Varying an antibody Fv against penicillin-binding protein 1C

The target is penicillin-binding protein 1C from Enterobacteriaceae, possibly a single domain of it.

Target sequence: MPAASDHCPPLQGNDAAPLMLSGVRDGAVIRQLPGQENVTLPVSTTGGKGRRWWFLNGEPVNGENNRLSLLLNIAGRYQLVVMDESGLVAAVNFELIR

Starting Fv, with its heavy chain (HC) and light chain (LC) each numbered sequentially: VH: QVQLQESGPGLVKPSQTLSLTCSFSGFSLNTGYILVGWIRQPSGKGLEWLAYIASYFPDGYNPSLKSRLTISKDTSKNQVSLKITSVTAADTAVYFCARSNLMGIGYWGQGTLVTVSS VL: DIQMTQSTSSLSASVGDRVTITCRASQRIDNLLAWYQQKPGKAVKLLIYYASKLQSGVPSRFSGSGSGTDYTLTISSLQQEDFATYFCQQSQLLPTTFGQGTKLEIK

Backbone model:
């Protein structure tokens, strides 16, 4: 977020590389192994500009710069969304099964 | 039950400031990545996004409307307000308040007509 | 800005028909696309988000498909209550933008 701005408008012409999520693919199915209480899923972004805001199933989660380590313990469907300072959005939907 | 209701002046003279208020119930602005914002629709034309207010990231504004827009919130009253300065006939439209997230606009108000009379 | 184009402004159909409505983005939007239904005097209703995900409470006769720049809303068997105007919206890049709408009328 630029320090002097109340909002994050996209730059005209979209000079930045597209915002992309890595570490999980859209439509992925991840299996939780027997005896495993938690699945740790490291994710990151490439492209985009500046700060990132991360959301899992509609709730903000704290990332570090362009990286986020998800800790998942409930089987089900997940939606991960990230937005950058220019207003670019990337999203993936995935599932955790036992 | 999620509900949103717009209130506005109905008629505004050119060069004046248009003020709109959205009163909502059934949710709090301070939870999740919920956005409350404004979309307008001039008669016989498409929808134009104006602005949203967010709790966990910066507010968004349509850059084509430049510095004429101000969005604000009153969380104790469950209200979001929009001001549009220096209005012209081009600002005549139905104005919708809406609750959204970054993926879509799940809840819309019924809209309120504002006419800018020259 | 990303422009959204619905090439058909109105479409006539009969109850029971399969109807398709198309939407094209001026650049890639990676499935960040929603479909809405608008009827006079009623609140706008979200039908589809993320290109193909059905919103809760929306009948299963509605479906979305597409990728990249080209997206389609399909109504598999048109009902009396489906006569309305339909809009697409991209959420890939602010400002979020809408198609101009396709009015679905009774034949």
């Amino acid at each position: 977020m630029p320090a002097a701005s109340d909002h994050c408008p996209p730059l005209q012409g979209n000079d930045a590389a597209p915002l992309m999520l890595s570490g999980v693919r859209d439509g992925a199915v991840i299996r939780q192994l027997p005896g495993q209480e938690n699945v740790t899923l490291p994710v990151s972004t490439t492209g985009g500009k500046g700060r990132r805001w991360w959301f899992l199933n509609g709730e903000p989660v704290n990332g570090e710069n362009n990286r986020l380590s998800l800790l998942l313990n409930i089987a089900g469907r997940y939606q991960l969304v990230v937005m950058d300072e220019s207003g670019l959005v990337a999203a993936v939907n995935f599932e955790l099964i036992r | 039950q999620v509900q949103l209701q717009e209130s506005g002046p109905g008629l505004v003279k050119p060069s004046q400031t248009l003020s709109l208020t959205c009163s909502f119930s059934g949710f709090s602005l301070n939870t999740g990545y919920i956005l409350v914002g404004w979309i307008r629709q001039p008669s016989g034309k498409g929808l134009e996004w104006l602005a949203y207010i967010a709790s966990y990231f910066p507010d968004g504004y349509n850059p084509s409307l430049k510095s004429r827009l101000t969005i604000s919130k009153d969380t104790s009253k469950n209200q979001v307000s929009l001001k549009i300065t220096s209005v012209t006939a081009a600002d005549t439209a139905v104005y919708f308040c809406a609750r959204s997230n970054l993926m879509g606009i799940g809840y819309w108000g019924q809209g309120t007509l504002v006419t800018v009379s020259s | 800005d990303i422009q959204m184009t619905q090439s058909t402004s109105s479409l006539s159909a009969s109850v029971g028909d399969r109807v398709t409505i198309t939407c094209r983005a001026s650049q890639r939007i990676d499935n960040l696309l929603a479909w809405y239904q608008q009827k006079p005097g009623k609140a706008v209703k979200l039908l589809i988000y993320y290109a193909s995900k059905l919103q809760s409470g929306v009948p299963s006769r509605f479906s979305g498909s597409g990728s990249g720049t080209d997206y389609t809303l399909t109504i598999s068997s048109l009902q009396q209550e489906d006569f309305a105007t339909y809009f697409c919206q991209q959420s890939q890049l602010l400002p979020t933008t809408f198609g101009q709408g396709t009015k679905l009328e009774i034949k």

Every structure and binding outcome here is computed, and none has been measured.

Round 1 makes HC F57N in CDR-H2, and the variant ranks far worse than the start. The phenylalanine rests against target W53, F55 and M83, a hydrophobic patch on the target's strands. With asparagine, no reliable binding pose emerges, so the new contacts are unknown. A small polar amide is probably a poor cover for that greasy surface. The starting design remains the current lead.

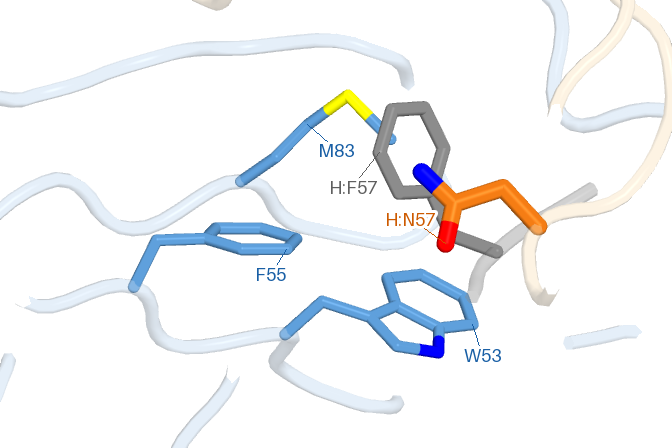
HC F57N laid onto the earlier design's pose, with the old side chain in gray, the new one in orange, and target W53, F55 and M83 in blue. Only one of the repeated predictions is pictured each time, with dashes for its possible hydrogen bonds; some don't hold up in repeat predictions, and the text doesn't count them.

Round 2 brings LC D30N + LC T96F, which together are predicted to boost binding. Neither original residue has a consistent partner on the target. Now the asparagine in CDR-L1 grazes target M20, and the phenylalanine in CDR-L3 leans on target V89. LC L94 also reaches target M83, while HC Y33 loses its hydrogen bond to target Q79. Added hydrophobic packing is a plausible cause, though the mutations cannot be credited separately. Both carry forward into the current lead.

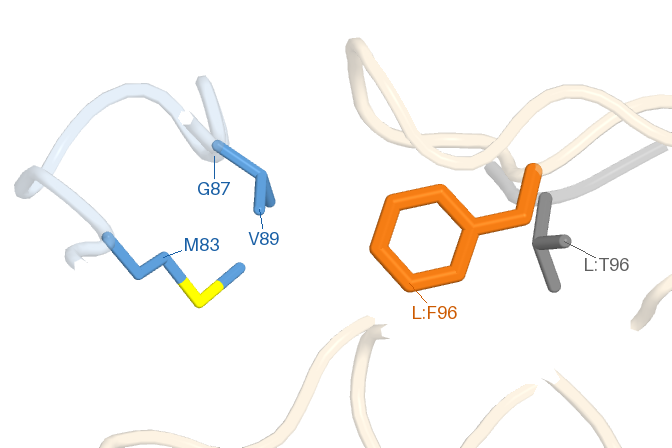
LC T96F beside target M83, G87 and V89.

In round 3, HC F57V + LC F96Y ranks worse than the current lead. Valine still meets target W53, F55 and M83, although it has less surface to offer than a ring. Tyrosine adds only a hydroxyl, yet it loses hold of target V89, and LC L94 gives up both its packing against target M83 and a backbone hydrogen bond with target G87. Either mutation could be responsible, and neither is kept.

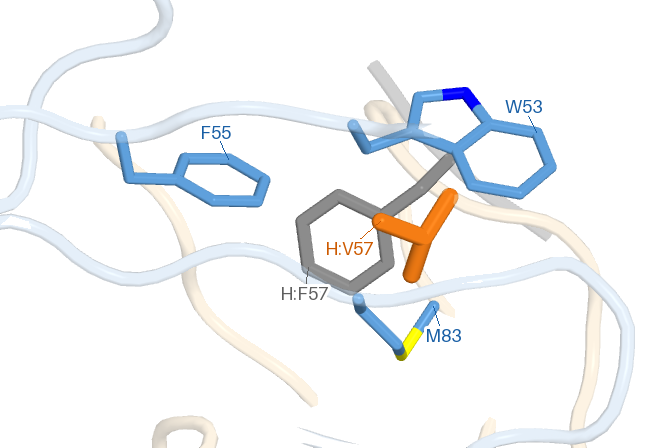
HC F57V with target W53, F55 and M83.

Round 4 tries HC P58K, and the design is predicted to bind far more weakly. This CDR-H2 proline sits against target W53, whereas the lysine variant cannot be placed on the target with confidence. Proline offers a compact nonpolar ring and restrains the backbone, and a flexible, charged lysine may forfeit both advantages.

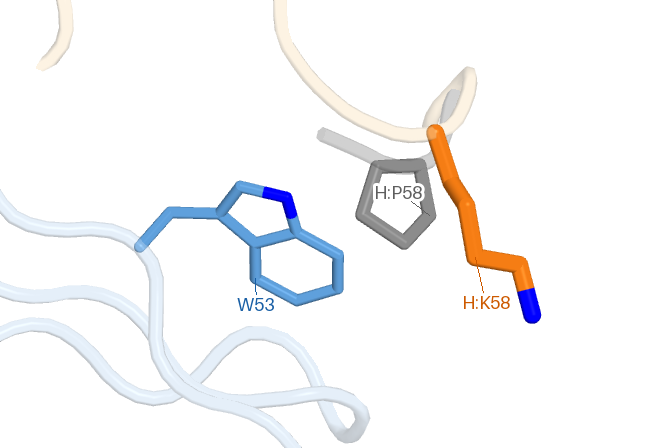
HC P58K next to target W53.

With HC Y33D, the round 5 design is predicted to bind more tightly. Like tyrosine, aspartate at this CDR-H1 position contacts target F55 and G58 and forms a backbone-to-backbone hydrogen bond with that glycine. Such a bond needs no aromatic side chain, which may be why the ring is dispensable. Elsewhere, LC K53 picks up target N93, but the contacts do not clearly explain the gain. This variant becomes the current lead.

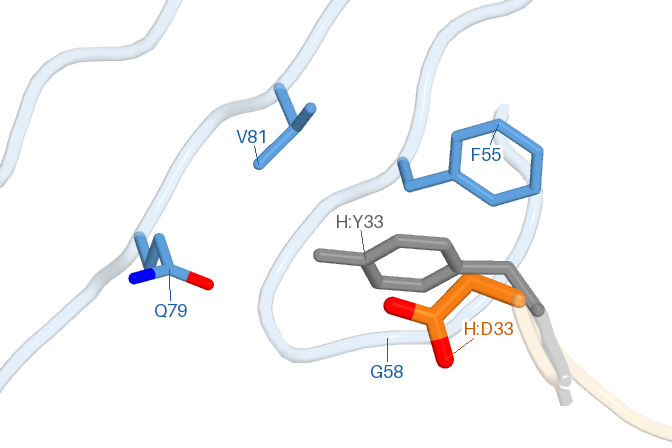
HC Y33D among target F55, G58, Q79 and V81.

Round 6 combines HC Y56N + HC M103L and ranks about the same as the current lead. In CDR-H2, asparagine keeps the tyrosine's contact with target P60 but drops target F55 and a backbone hydrogen bond to target W53. In CDR-H3, leucine keeps the methionine's contacts with target Q79 and V81 but misses target A91. Either these losses matter little or the mutations offset each other. The pair is not carried forward.

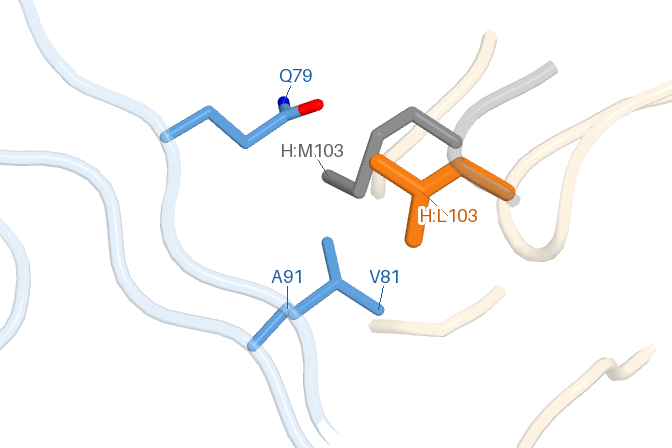
HC M103L with target Q79, V81 and A91.

In round 7, LC Y50W + LC F96Y is predicted to diminish binding. LC Y50, in CDR-L2, hydrogen bonds to target D26 and to the backbone of target A91. Tryptophan lies against both residues but makes neither bond, presumably because it lacks the hydroxyl. LC Y96 again fails to hold target V89, and LC L94 suffers the same losses as in round 3. Both sites may contribute to the drop.

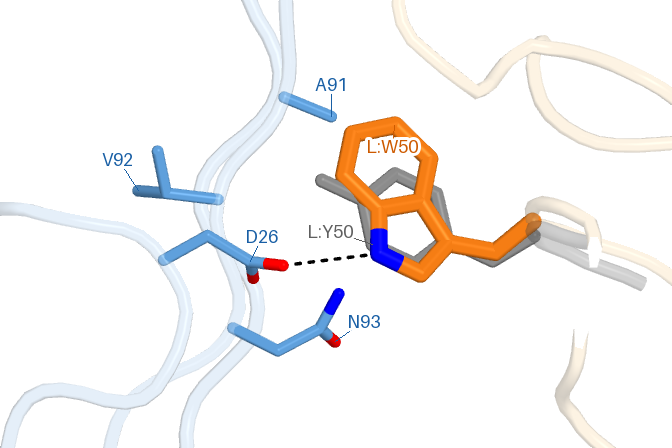
LC Y50W facing target D26, A91, V92 and N93.

Round 8 pairs HC P58K + LC F96V, and the result ranks far worse. In the current lead these positions touch target W53 and V89 respectively, but the variant has no trustworthy pose to compare. The lysine alone does comparable damage in round 4, so this says little about the valine.

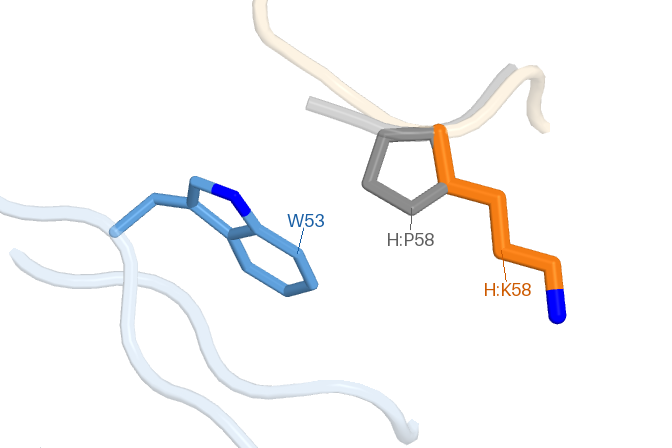
HC P58K laid onto the earlier design's pose, beside target W53.

For round 9, LC L32K + LC F96I gives a design predicted to bind much more weakly. LC L32, in CDR-L1, and LC F96 both press on target V89, and after the change the pose is too uncertain to read. Putting a charge against that nonpolar valine is likely to be costly, though losing the aromatic ring could matter too.

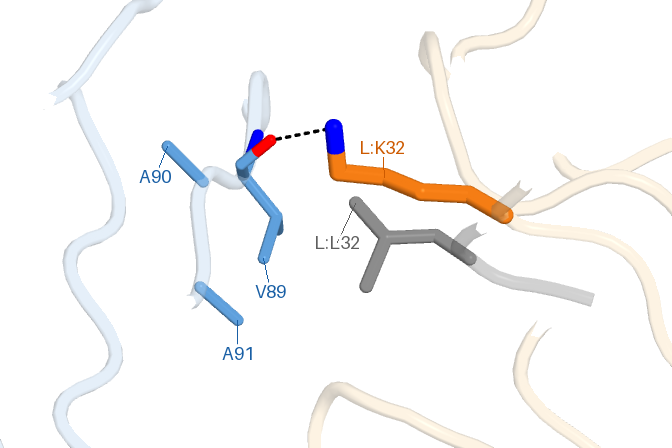
LC L32K near target V89, A90 and A91.

Round 10 makes the single mutation HC L102F, which ranks worse. The CDR-H3 leucine nestles against target V81, M83 and V89. Phenylalanine keeps all of these and adds target F55, but neighbouring HC M103 loses target A91. The larger ring may crowd a space that leucine already fills, so touching more of the target need not mean fitting it better.

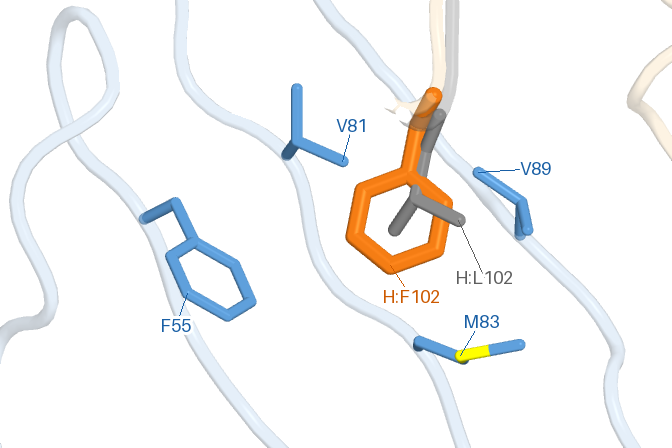
HC L102F among target F55, V81, M83 and V89.

In round 11, HC Y56N + LC K53T ranks better than the current lead. This time the asparagine retains both target F55 and P60, losing only the backbone hydrogen bond to target W53. In CDR-L2, threonine gives up the lysine's contact with target N93. These losses do not account for an improvement. HC Y56N also appears in the neutral round 6, but with a different partner, so neither mutation is isolated. Both join the current lead.

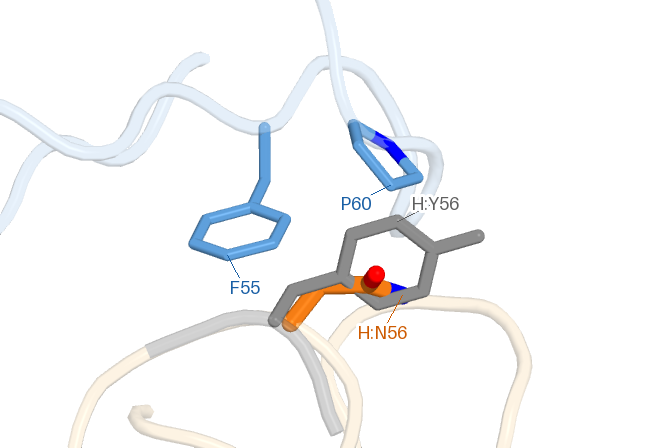
HC Y56N alongside target F55 and P60.

Round 12 tests LC L93V, which is predicted to diminish binding. Both leucine and valine at this CDR-L3 position touch target L88. The differences appear on the other chain: HC N56 loses target P60 and HC L102 loses target V89, while HC M103 gains target V81. The shorter, beta-branched valine may shift how the whole Fv sits, since the local contact gives no explanation.

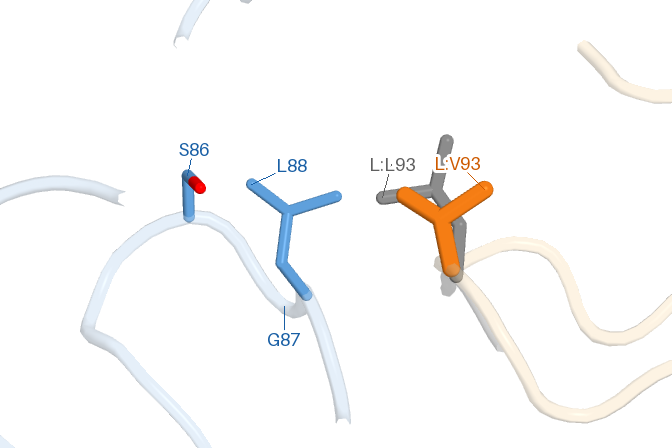
LC L93V with target S86, G87 and L88.

The round 13 variant, LC Y50L + LC F96V, ranks far worse. Leucine cannot reproduce the tyrosine's hydrogen bonds to target D26 and A91, and it only brushes target A91 and N93. Valine no longer holds target V89, and LC L94 slips off target M83. The size of the drop may reflect two separate light chain footholds weakening at once.

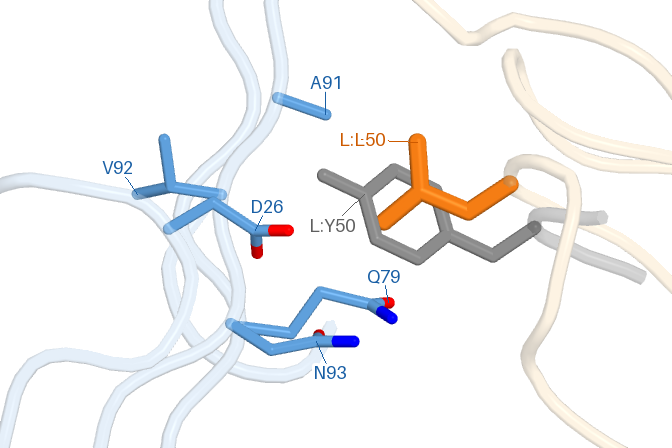
LC Y50L with target D26, Q79, A91, V92 and N93.

Round 14 introduces HC G32H + LC Y50R, and predicted binding is far weaker. In CDR-H1, the glycine only skims target F55, G58 and P60, whereas histidine lies against target E59 and hydrogen bonds to it. Arginine forms a salt bridge with target D26 but loses the tyrosine's packing on target D26, A91 and N93, along with its bond to the target backbone. Complementary charge appears insufficient here, although this round alone cannot divide the blame.

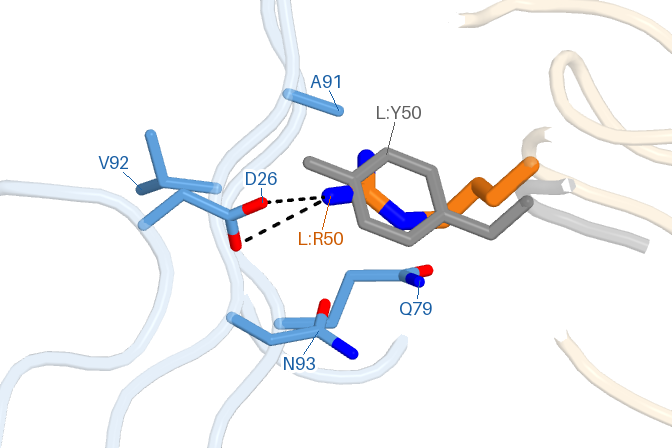
LC Y50R facing target D26, Q79, A91, V92 and N93.

In round 15, LC L32I + LC F96L ranks worse. Isoleucine preserves the contact with target V89 and adds target A90. LC L96, however, has no lasting contact with the target, and LC L94 again loses target M83 and its backbone bond with target G87. The resemblance to rounds 3 and 7 points toward the missing phenylalanine, without clearing the isoleucine.

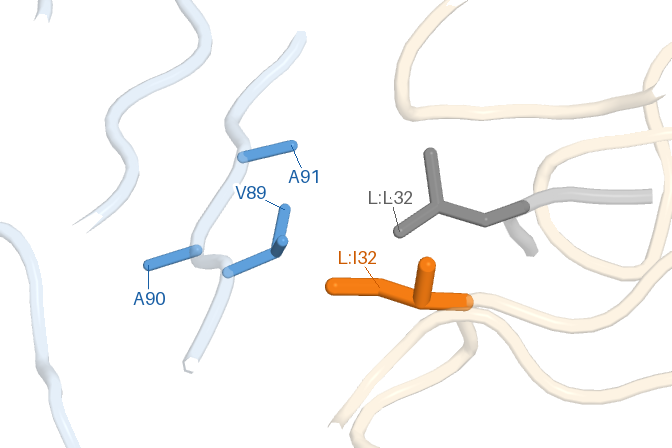
LC L32I beside target V89, A90 and A91.

Round 16 alters CDR-H2 with HC N56M + HC P58V, and the design is predicted to bind far more weakly. Methionine keeps target F55 and P60, and the position regains a backbone hydrogen bond to target W53. Valine makes only glancing contact with that tryptophan, where proline packs against it. Together with round 4, this suggests that proline's particular shape matters, since a nonpolar substitute also fares badly, but the methionine may share the cost.

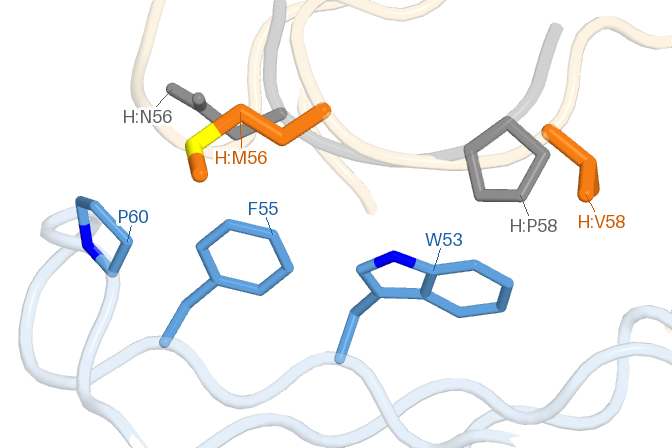
HC N56M + HC P58V with target W53, F55 and P60.

In round 17, HC D33F + LC F96H is predicted to diminish binding. Phenylalanine keeps the aspartate's contacts with target F55 and G58, including the backbone bond, and extends to target V81. The more polar histidine lets go of target V89, and LC Q92 loses one hydrogen bond to that residue's backbone. HC N56 and HC L102 also shed contacts, with target P60 and V81 respectively. The effect of each mutation is unresolved.

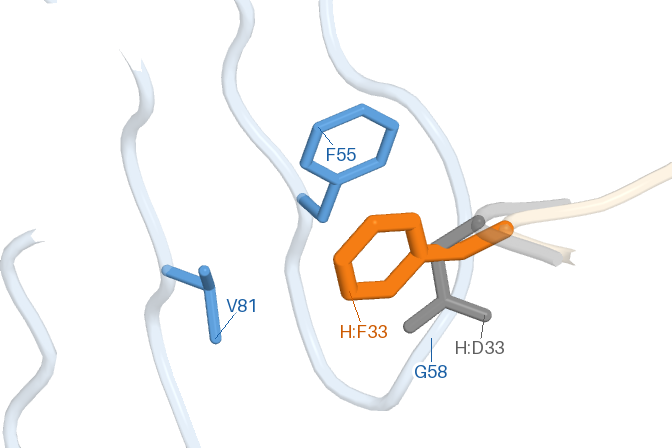
HC D33F near target F55, G58 and V81.

Round 18 makes HC G32H on its own, and it ranks worse. Histidine again trades the glycine's light contacts for packing and a hydrogen bond with target E59, while HC N56 loses target P60. The loop may need glycine's small size or backbone freedom more than it needs the new bond. Because round 14 falls further from the same current lead, LC Y50R probably carries a penalty of its own.

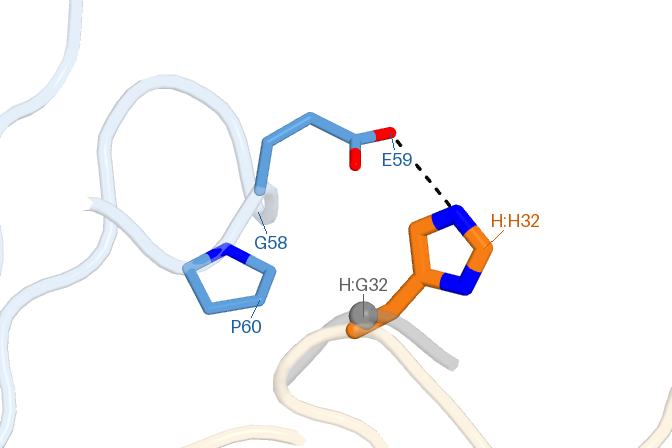
HC G32H alongside target G58, E59 and P60.

The best design overall is the one from round 11, carrying HC Y33D + HC Y56N + LC D30N + LC K53T + LC T96F. It ranks far better than the start, and its interface is predicted with confidence.

Final sequence: VH: QVQLQESGPGLVKPSQTLSLTCSFSGFSLNTGDILVGWIRQPSGKGLEWLAYIASNFPDGYNPSLKSRLTISKDTSKNQVSLKITSVTAADTAVYFCARSNLMGIGYWGQGTLVTVSS VL: DIQMTQSTSSLSASVGDRVTITCRASQRINNLLAWYQQKPGKAVKLLIYYASTLQSGVPSRFSGSGSGTDYTLTISSLQQEDFATYFCQQSQLLPFTFGQGTKLEIK

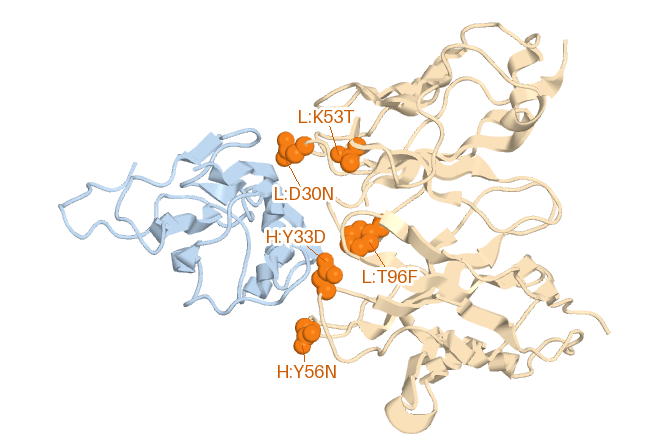
The whole final complex, with the target in pale blue, the binder in pale orange, and side chains that differ from the start as orange spheres.

Against this target, the predictions favor well-fitted nonpolar side chains over the exposed strands. On the heavy chain, that means an aromatic HC F57 on target W53, F55 and M83, a proline at HC 58 against target W53, and leucine rather than phenylalanine at HC 102. On the light chain, it means LC L32 and LC F96 around target V89, with LC L93 on target L88. Every variant that replaces LC F96 ranks lower, although each carries a second mutation.

The favored polar contacts are those of LC Y50, which combines ring packing with hydrogen bonds to target D26 and A91, and the backbone bonds from LC Q92, LC L94 and HC D33 to target V89, G87 and G58 respectively. Near the target loop holding G58 and P60, smaller residues do well: glycine at HC 32, aspartate at HC 33 and, less certainly, asparagine at HC 56.

The predictions argue against putting polar or charged side chains on the central hydrophobic patch, replacing HC P58 or LC Y50, and adding bulk simply to gain a contact.